Engineer: The target is a BspA family leucine-rich repeat surface protein from Coriobacteriia.

Target sequence: MPAIGLPSAIRTACMFRGCRSLTSLDMAGYDLHSAVDLHHMFSECWKLEQVGASTWNIPRASDVNKMFFDCQNLHEDLRHWQLTHLILADGFSLNSPGILVPDGIDNASIRRDR

Starting binder: MIHVDINSIQFQFFKLLINSMEGKKVEEKIIKDFADMLVNKYGSLNEVMESLSGDEIHEIFKEVMRALQ

Modelled complex:
């Protein structure tokens, strides 16, 4: 583990929940290696088009319930995420058709409106 | 009085939230003072973000900044 003083578990849940007018957010390269609880992190970011999540390494992510719920304009390719500690992913990208879902997330809980 | 730890990941994300909604880099002390104000009402940054949407936080920030002019 890096010796940077990060706690063994860290919560980023709801951080950008309901940022409905936000169109862009640059988190490419951001260090989230200690994040465990990320539920609703971008929930209801209606106009968000990019965040850079494809670049993240989140090996400890366990709760990603509705992390990208209702992000109808977001385009992120997350298929290479390695979520080996995943526990909760209900509605992970529900109503978010531009999210390419990583392996290990149950696509039956993802709904795409046309 | 509760003072937010500027080295916490929650504060780093809160800074990113404010800067992104403003479209510019806001001075860290201004963001910290604003975060302290909210935390003293809600208890923690986690509770702030669970209680208020990002849009609501931004509207409050804009009103506070107007009042300081």
């Amino acid at each position: 583990m890096p010796a940077i003083g990060l706690p063994s578990a860290i919560r980023t849940a709801c951080m950008f929940r309901g940022c409905r007018s936000l169109t862009s957010l640059d988190m490419a390269g951001y260090d989230l290696h200690s994040a465990v609880d990320l539920h609703h992190m971008f929930s209801e970011c209606w106009k968000l088009e990019q965040v850079g999540a494809s670049t993240w390494n989140i090996p400890r992510a366990s709760d990603v319930n509705k992390m990208f719920f209702d992000c109808q304009n977001l385009h992120e390719d997350l298929r290479h995420w390695q979520l080996t500690h995943l526990i909760l992913a209900d509605g992970f990208s529900l109503n978010s058709p531009g999210i390419l879902v990583p392996d290990g997330i149950d696509n039956a809980s993802i709904r795409r409106d046309r | 009085m509760i003072h937010v730890d500027i080295n916490s990941i929650q504060f780093q994300f809160f800074k990113l939230l404010i800067n992104s909604m403003e479209g510019k880099k806001v001075e860290e002390k201004i963001i910290k003072d604003f975060a302290d104000m909210l935390v003293n009402k809600y208890g923690s940054l986690n509770e702030v973000m669970e209680s208020l949407s990002g849009d609501e936080i931004h509207e409050i920030f804009k009103e506070v900044m107007r009042a300081l002019q």

Analyst: All structures and outcomes here are computed predictions, and none is confirmed by experiment.

Engineer: The first round pairs binder mutations p.Phe14Val and p.Asp55Phe. Phe14 has no consistent target contact, while Asp55 hydrogen-bonds to the backbone of target Gly18 and Arg20. How does the variant rank against the start?

Analyst: Far below it in predicted binding, with no reliable placement on the target. Losing Asp55's polar side chain may matter, but the mutations aren't separated. The start remains the running best.

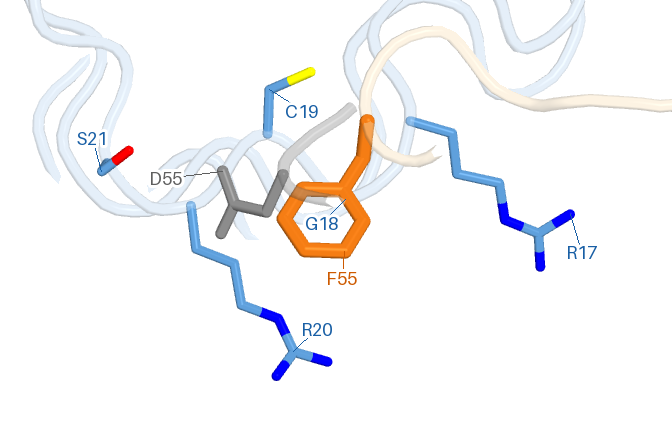
Binder p.Asp55Phe near target Gly18 and Arg20, with the old side chain gray, the new one orange and target residues blue. Only one of the repeated predictions is pictured each time, with dashes for its possible hydrogen bonds; the discussion ignores those that don't recur across predictions.

Engineer: Binder Leu16 rests against target Phe16, Leu25 and Met27. With p.Leu16His and p.Asp55Pro, is the binder stronger or weaker?

Analyst: Much weaker, as modelled, and its position is uncertain. Histidine brings polarity to a greasy patch and proline lacks a backbone NH, so either could be responsible.

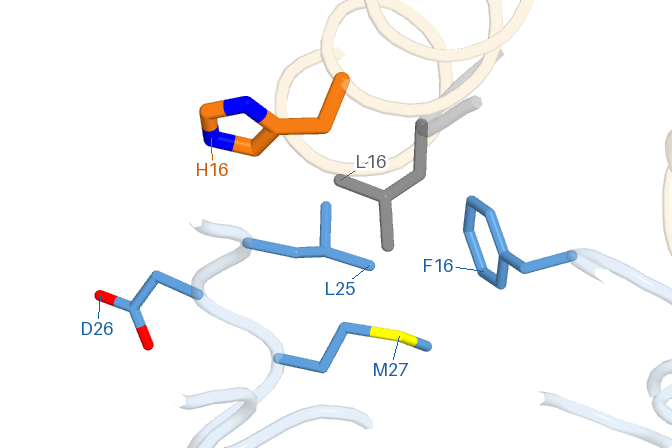
Binder p.Leu16His near target Phe16, Leu25 and Met27.

Engineer: Binder Gly54, starting helix 4, bonds backbone to backbone with target Arg17. Does p.Gly54Ser retain less affinity?

Analyst: Yes, far less is predicted. Serine keeps that bond, adds another to the same backbone and touches target Phe16 and Cys19. Despite those contacts, such a close approach probably suits glycine's small size and flexibility.

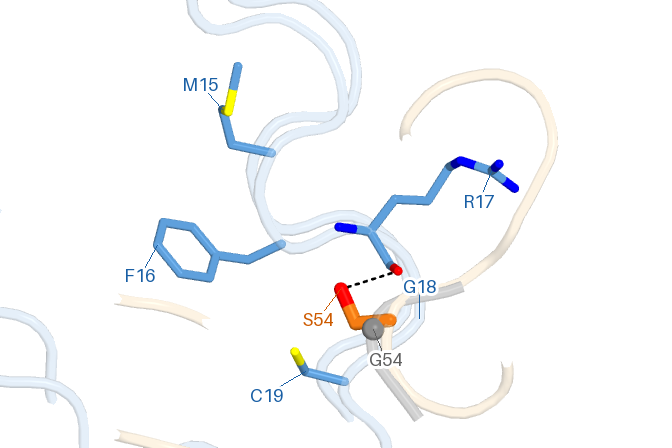
Binder p.Gly54Ser beside target Phe16, Arg17 and Cys19.

Engineer: Binder Leu17, in helix 1, touches target Phe16. Does p.Leu17Trp impair binding?

Analyst: Yes, predicted binding suffers. Tryptophan also reaches target Cys19, but binder Leu16 loses target Phe16, suggesting that the bulky ring disturbs its neighbor's fit.

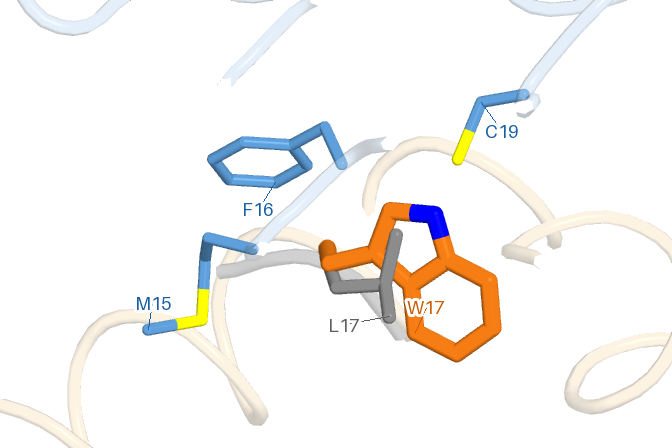
Binder p.Leu17Trp with target Met15, Phe16 and Cys19.

Engineer: Binder Ser20 only grazes target Leu22, Ser24 and Leu25. Tell me what p.Ser20Val does to affinity.

Analyst: It lowers the expected affinity. Valine meets target Phe16, Leu22 and Leu25, while binder Leu16 loses target Met27. The new packing may come at the expense of the old.

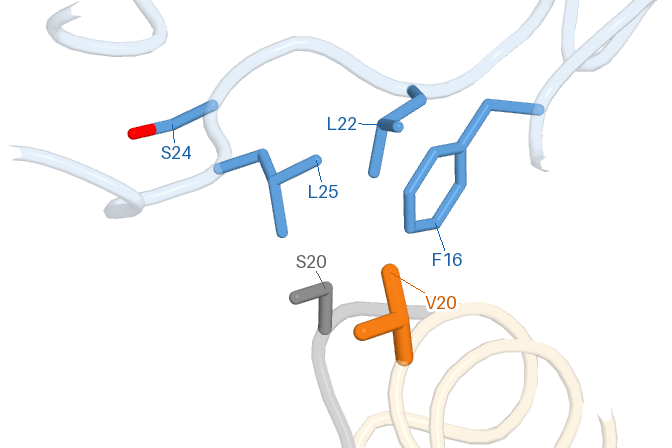
Binder p.Ser20Val with target Phe16, Leu22 and Leu25.

Engineer: This round combines p.Ser20Tyr with p.Ile9Val, at a helix 1 position with no lasting target contact. Where does it rank?

Analyst: About level with the running best in the predictions, so neither is kept. Valine touches target Ala9, and tyrosine lies against target Leu25 and bonds to Asp26's backbone. Their effects could be small or could cancel.

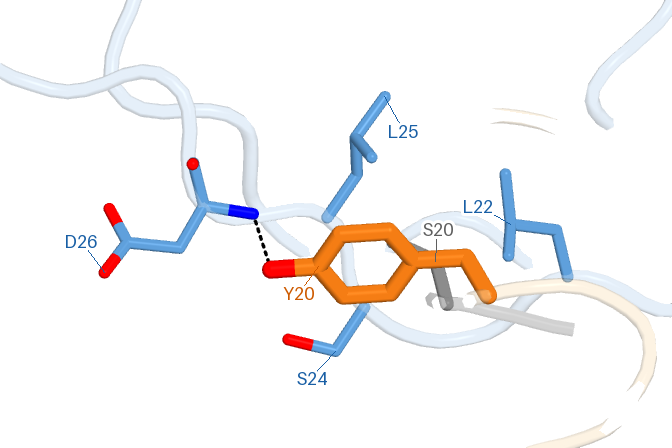
Binder p.Ser20Tyr near target Leu25 and Asp26.

Engineer: Binder Met49, in helix 3, sits against target Cys14 and Met15, and its backbone bonds to target Arg17. Is p.Met49Phe stronger or weaker?

Analyst: Stronger, by prediction, and it becomes the running best. The partners are unchanged, so perhaps the rigid ring covers that nonpolar surface better than flexible methionine.

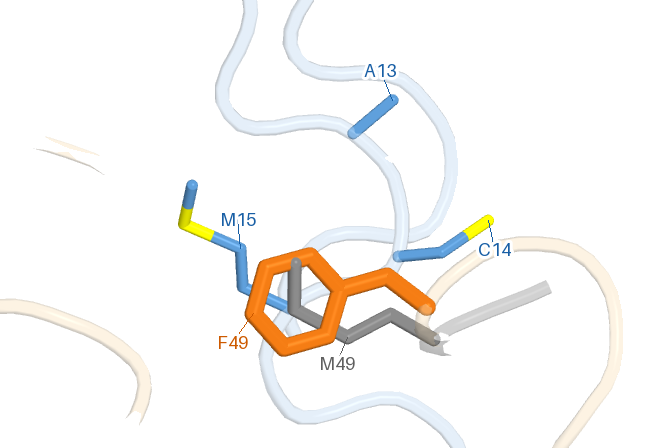
Binder p.Met49Phe with target Ala13, Cys14 and Met15.

Engineer: In the same helix, binder Asn46 just brushes target Arg11. Does p.Asn46Asp retain less affinity?

Analyst: No, computed affinity is about the same, and Asn46 stays. Aspartate forms a salt bridge with target Arg11, but the cost of pulling water away from the charges may offset it.

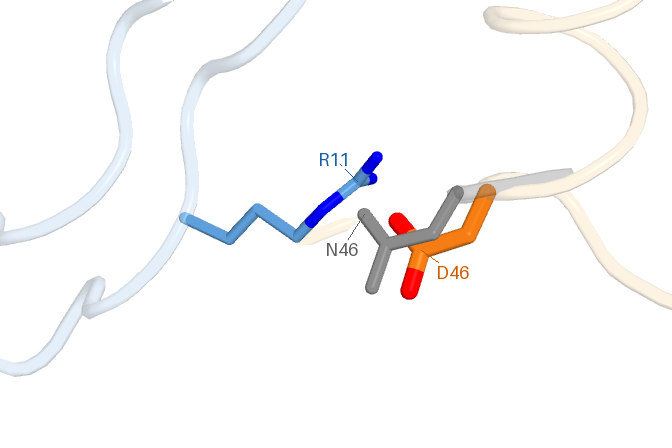
Binder p.Asn46Asp beside target Arg11.

Engineer: Binder Ser51 hardly reaches target Arg17. Does p.Ser51Val impair binding?

Analyst: No, modelled binding is essentially intact, though the mutation isn't adopted. Valine's contact is equally faint, so this side chain probably contributes little.

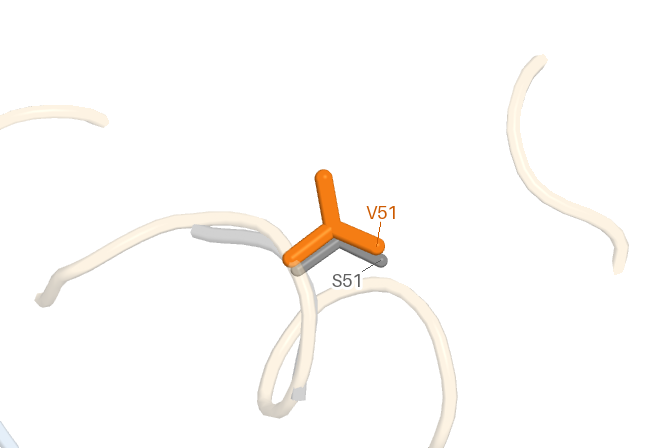
Binder p.Ser51Val, with no target residue close enough to draw.

Engineer: Back to binder Leu16, against target Phe16, Leu25 and Met27. What does p.Leu16Phe do to affinity?

Analyst: It lowers predicted affinity. The ring keeps target Phe16 and Met27 but loses Leu25. Being hydrophobic seems insufficient here, and leucine's branched shape may fit better.

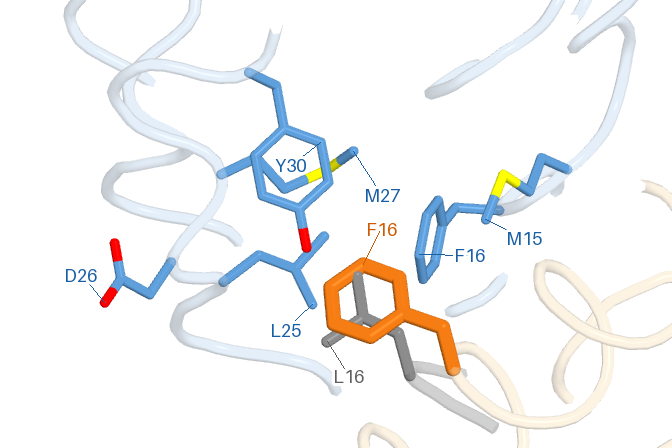
Binder p.Leu16Phe among target Phe16, Leu25 and Met27.

Engineer: Binder Leu52, in the loop before helix 4, bonds through its backbone to target Arg17. How does p.Leu52Asp rank?

Analyst: Far below the running best in computed binding. That bond survives and binder Phe13 gains target Met41, so the contacts don't explain the drop. Possibly leucine supports the loop in a way a charged residue cannot.

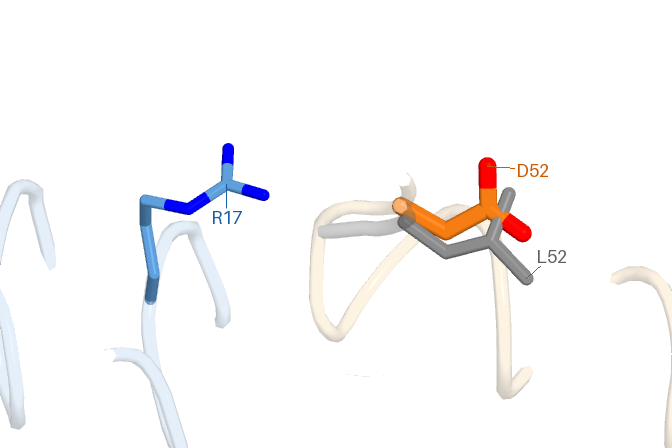
Binder p.Leu52Asp near target Arg17.

Engineer: What about p.Gly54Arg, at the glycine that bonds to target Arg17's backbone: stronger or weaker?

Analyst: Much weaker in the prediction, with no dependable bound arrangement. Together with serine's result, this suggests there is little room for a side chain.

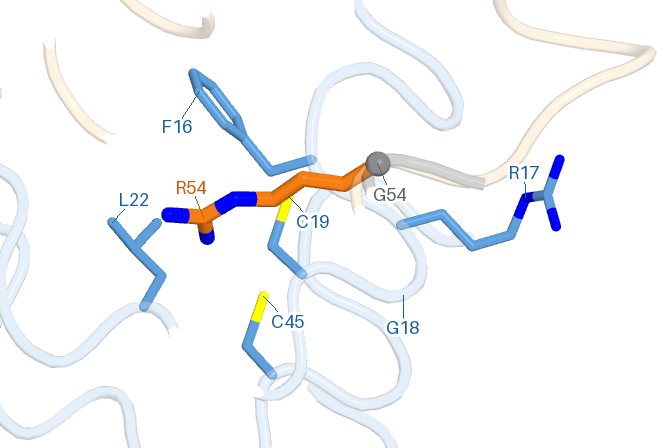
Binder p.Gly54Arg, laid onto the earlier design's pose, near target Phe16, Arg17 and Cys19.

Engineer: Binder Leu17 touches target Phe16, and binder Phe49 covers target Cys14 and Met15. Does p.Leu17Ile with p.Phe49Tyr retain less affinity?

Analyst: Yes, less is expected. Both positions keep their partners, and binder Leu16 gains target Tyr30. Isoleucine's different branching or tyrosine's hydroxyl could be the cost, but this round can't distinguish them.

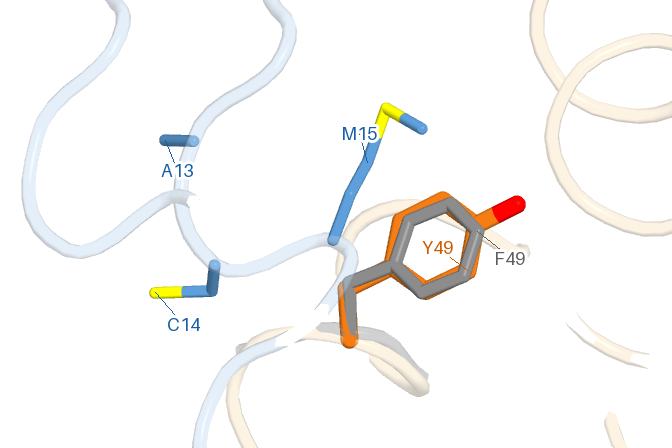
Binder p.Phe49Tyr with target Ala13, Cys14 and Met15.

Engineer: Now p.Phe49Tyr comes with p.Asp55Asn. In the running best, Asp55 has a salt bridge to target Arg20 besides its hydrogen bonds. Does the pair impair binding?

Analyst: Yes, modelled binding is impaired. Tyrosine keeps phenylalanine's contacts, and asparagine keeps the hydrogen bonds but loses the salt bridge. Tyrosine appears in both weaker pairs, which casts suspicion on its hydroxyl, although the lost charge may also matter.

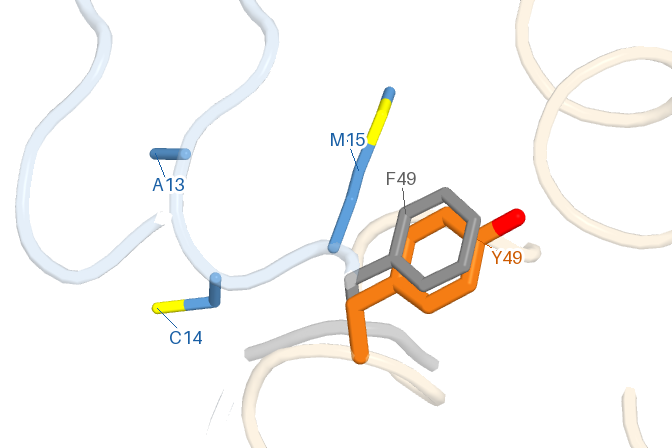
Binder p.Phe49Tyr beside target Cys14 and Met15.

Engineer: Tell me what p.Leu17Tyr, replacing the leucine on target Phe16, does to affinity.

Analyst: Computed affinity falls. Tyrosine adds target Met15 and Cys19, and binder Leu16 gains target Tyr30, but binder Phe13 loses target Met27. As with tryptophan, a large ring may shift how helix 1 sits.

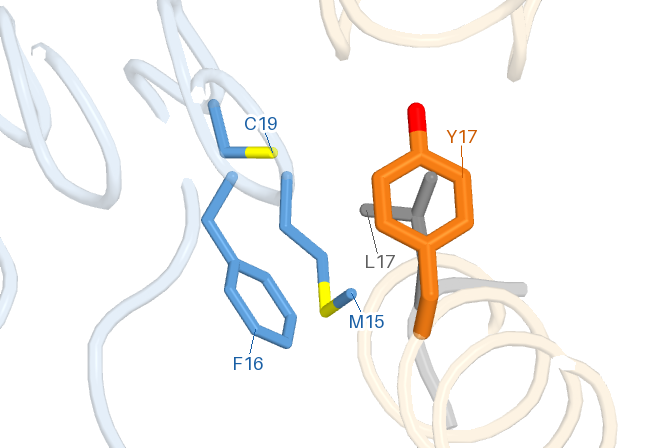
Binder p.Leu17Tyr with target Met15, Phe16 and Cys19.

Engineer: In the running best, binder Ile9 touches target Leu6 and Ala9, while binder His58, in helix 4, has no regular target partner. How does p.Ile9Pro with p.His58Asn rank?

Analyst: Above the running best in predicted binding, so both carry forward. Proline meets target Leu6 and Ile10, and Asn58 still lacks a stable contact. Proline might stiffen the early part of helix 1, or asparagine might act through the binder's fold. Neither can be credited alone.

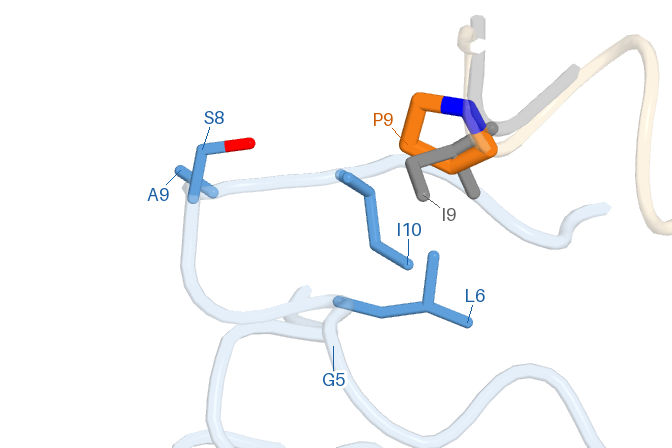
Binder p.Ile9Pro near target Leu6, Ala9 and Ile10.

Engineer: Binder Phe13, in helix 1, lies against target Leu6, Thr12, Met15, Met27, Tyr30 and Leu32. Would you call p.Phe13Met stronger or weaker?

Analyst: Stronger, as modelled, and it joins the running best. Methionine keeps only target Leu6, Thr12 and Met15. However, binder Pro9 gains target Ser8, binder Leu16 gains target Met15, and binder Glu50 hydrogen-bonds to target His39. A slimmer, flexible side chain may let the surrounding interface settle.

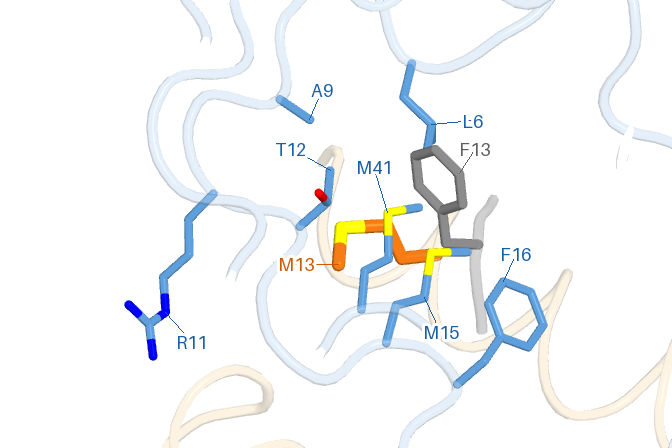
Binder p.Phe13Met with target Leu6, Thr12 and Met15.

Engineer: Binder Gln12 skims target Gly5 and Leu6, and binder Ser20 skims target Phe16, Leu22 and Leu25. Does p.Gln12Ile with p.Ser20Val retain less affinity?

Analyst: Yes, far less is predicted, and no trustworthy placement emerges. Valine alone was unfavorable in an earlier design, so it may contribute, but isoleucine's share is unknown.

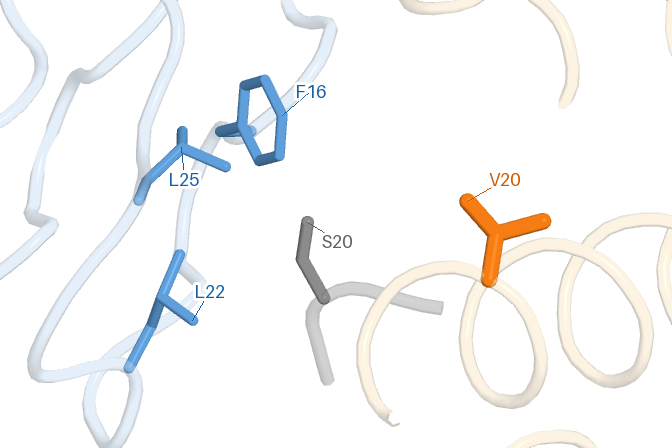
Binder p.Ser20Val, laid onto the earlier design's pose, near target Phe16, Leu22 and Leu25.

Engineer: Which design is best overall?

Analyst: The one carrying p.Ile9Pro, p.Phe13Met, p.Met49Phe and p.His58Asn. Its predicted binding is far better than the start's, and its interface is modelled with confidence.

Final binder: MIHVDINSPQFQMFKLLINSMEGKKVEEKIIKDFADMLVNKYGSLNEVFESLSGDEINEIFKEVMRALQ

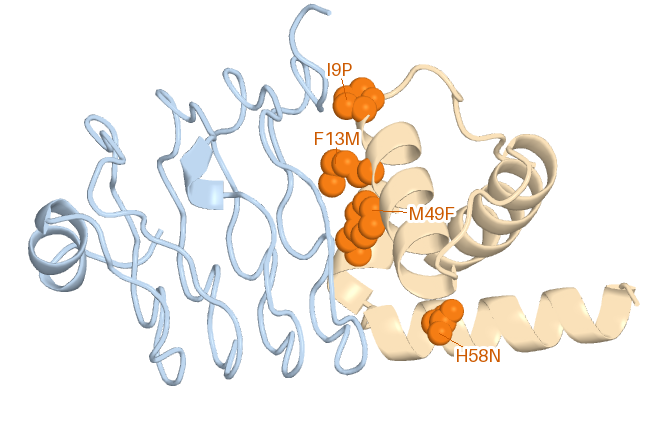
The final complex, with the target pale blue, the binder pale orange and side chains that differ from the start as orange spheres.

Engineer: What does this target want from a binder?

Analyst: The predictions favor moderately sized nonpolar side chains along helix 1. Binder Met13 meets target Leu6, Thr12 and Met15; binder Leu16 meets target Met15, Phe16, Met27 and Tyr30; and binder Leu17 and Met21 meet target Phe16 and Cys19, respectively. Binder Pro9 sits on target Ser8 and Ala9, though its benefit is seen only together with Asn58. On helix 3, the preference is for phenylalanine at 49, over target Cys14 and Met15, beside a Glu50 that engages target Arg11 and His39.

They also favor a close backbone fit to the target loop from Arg17 to Arg20, with binder Leu52, Gly54 and Asp55 preserved. They argue against aromatic rings at binder positions 16 and 17, valine at 20, aspartate at 52, a side chain at 54 and possibly tyrosine at 49. Extra contacts alone are a poor guide, because several mutations add them without improving predicted binding.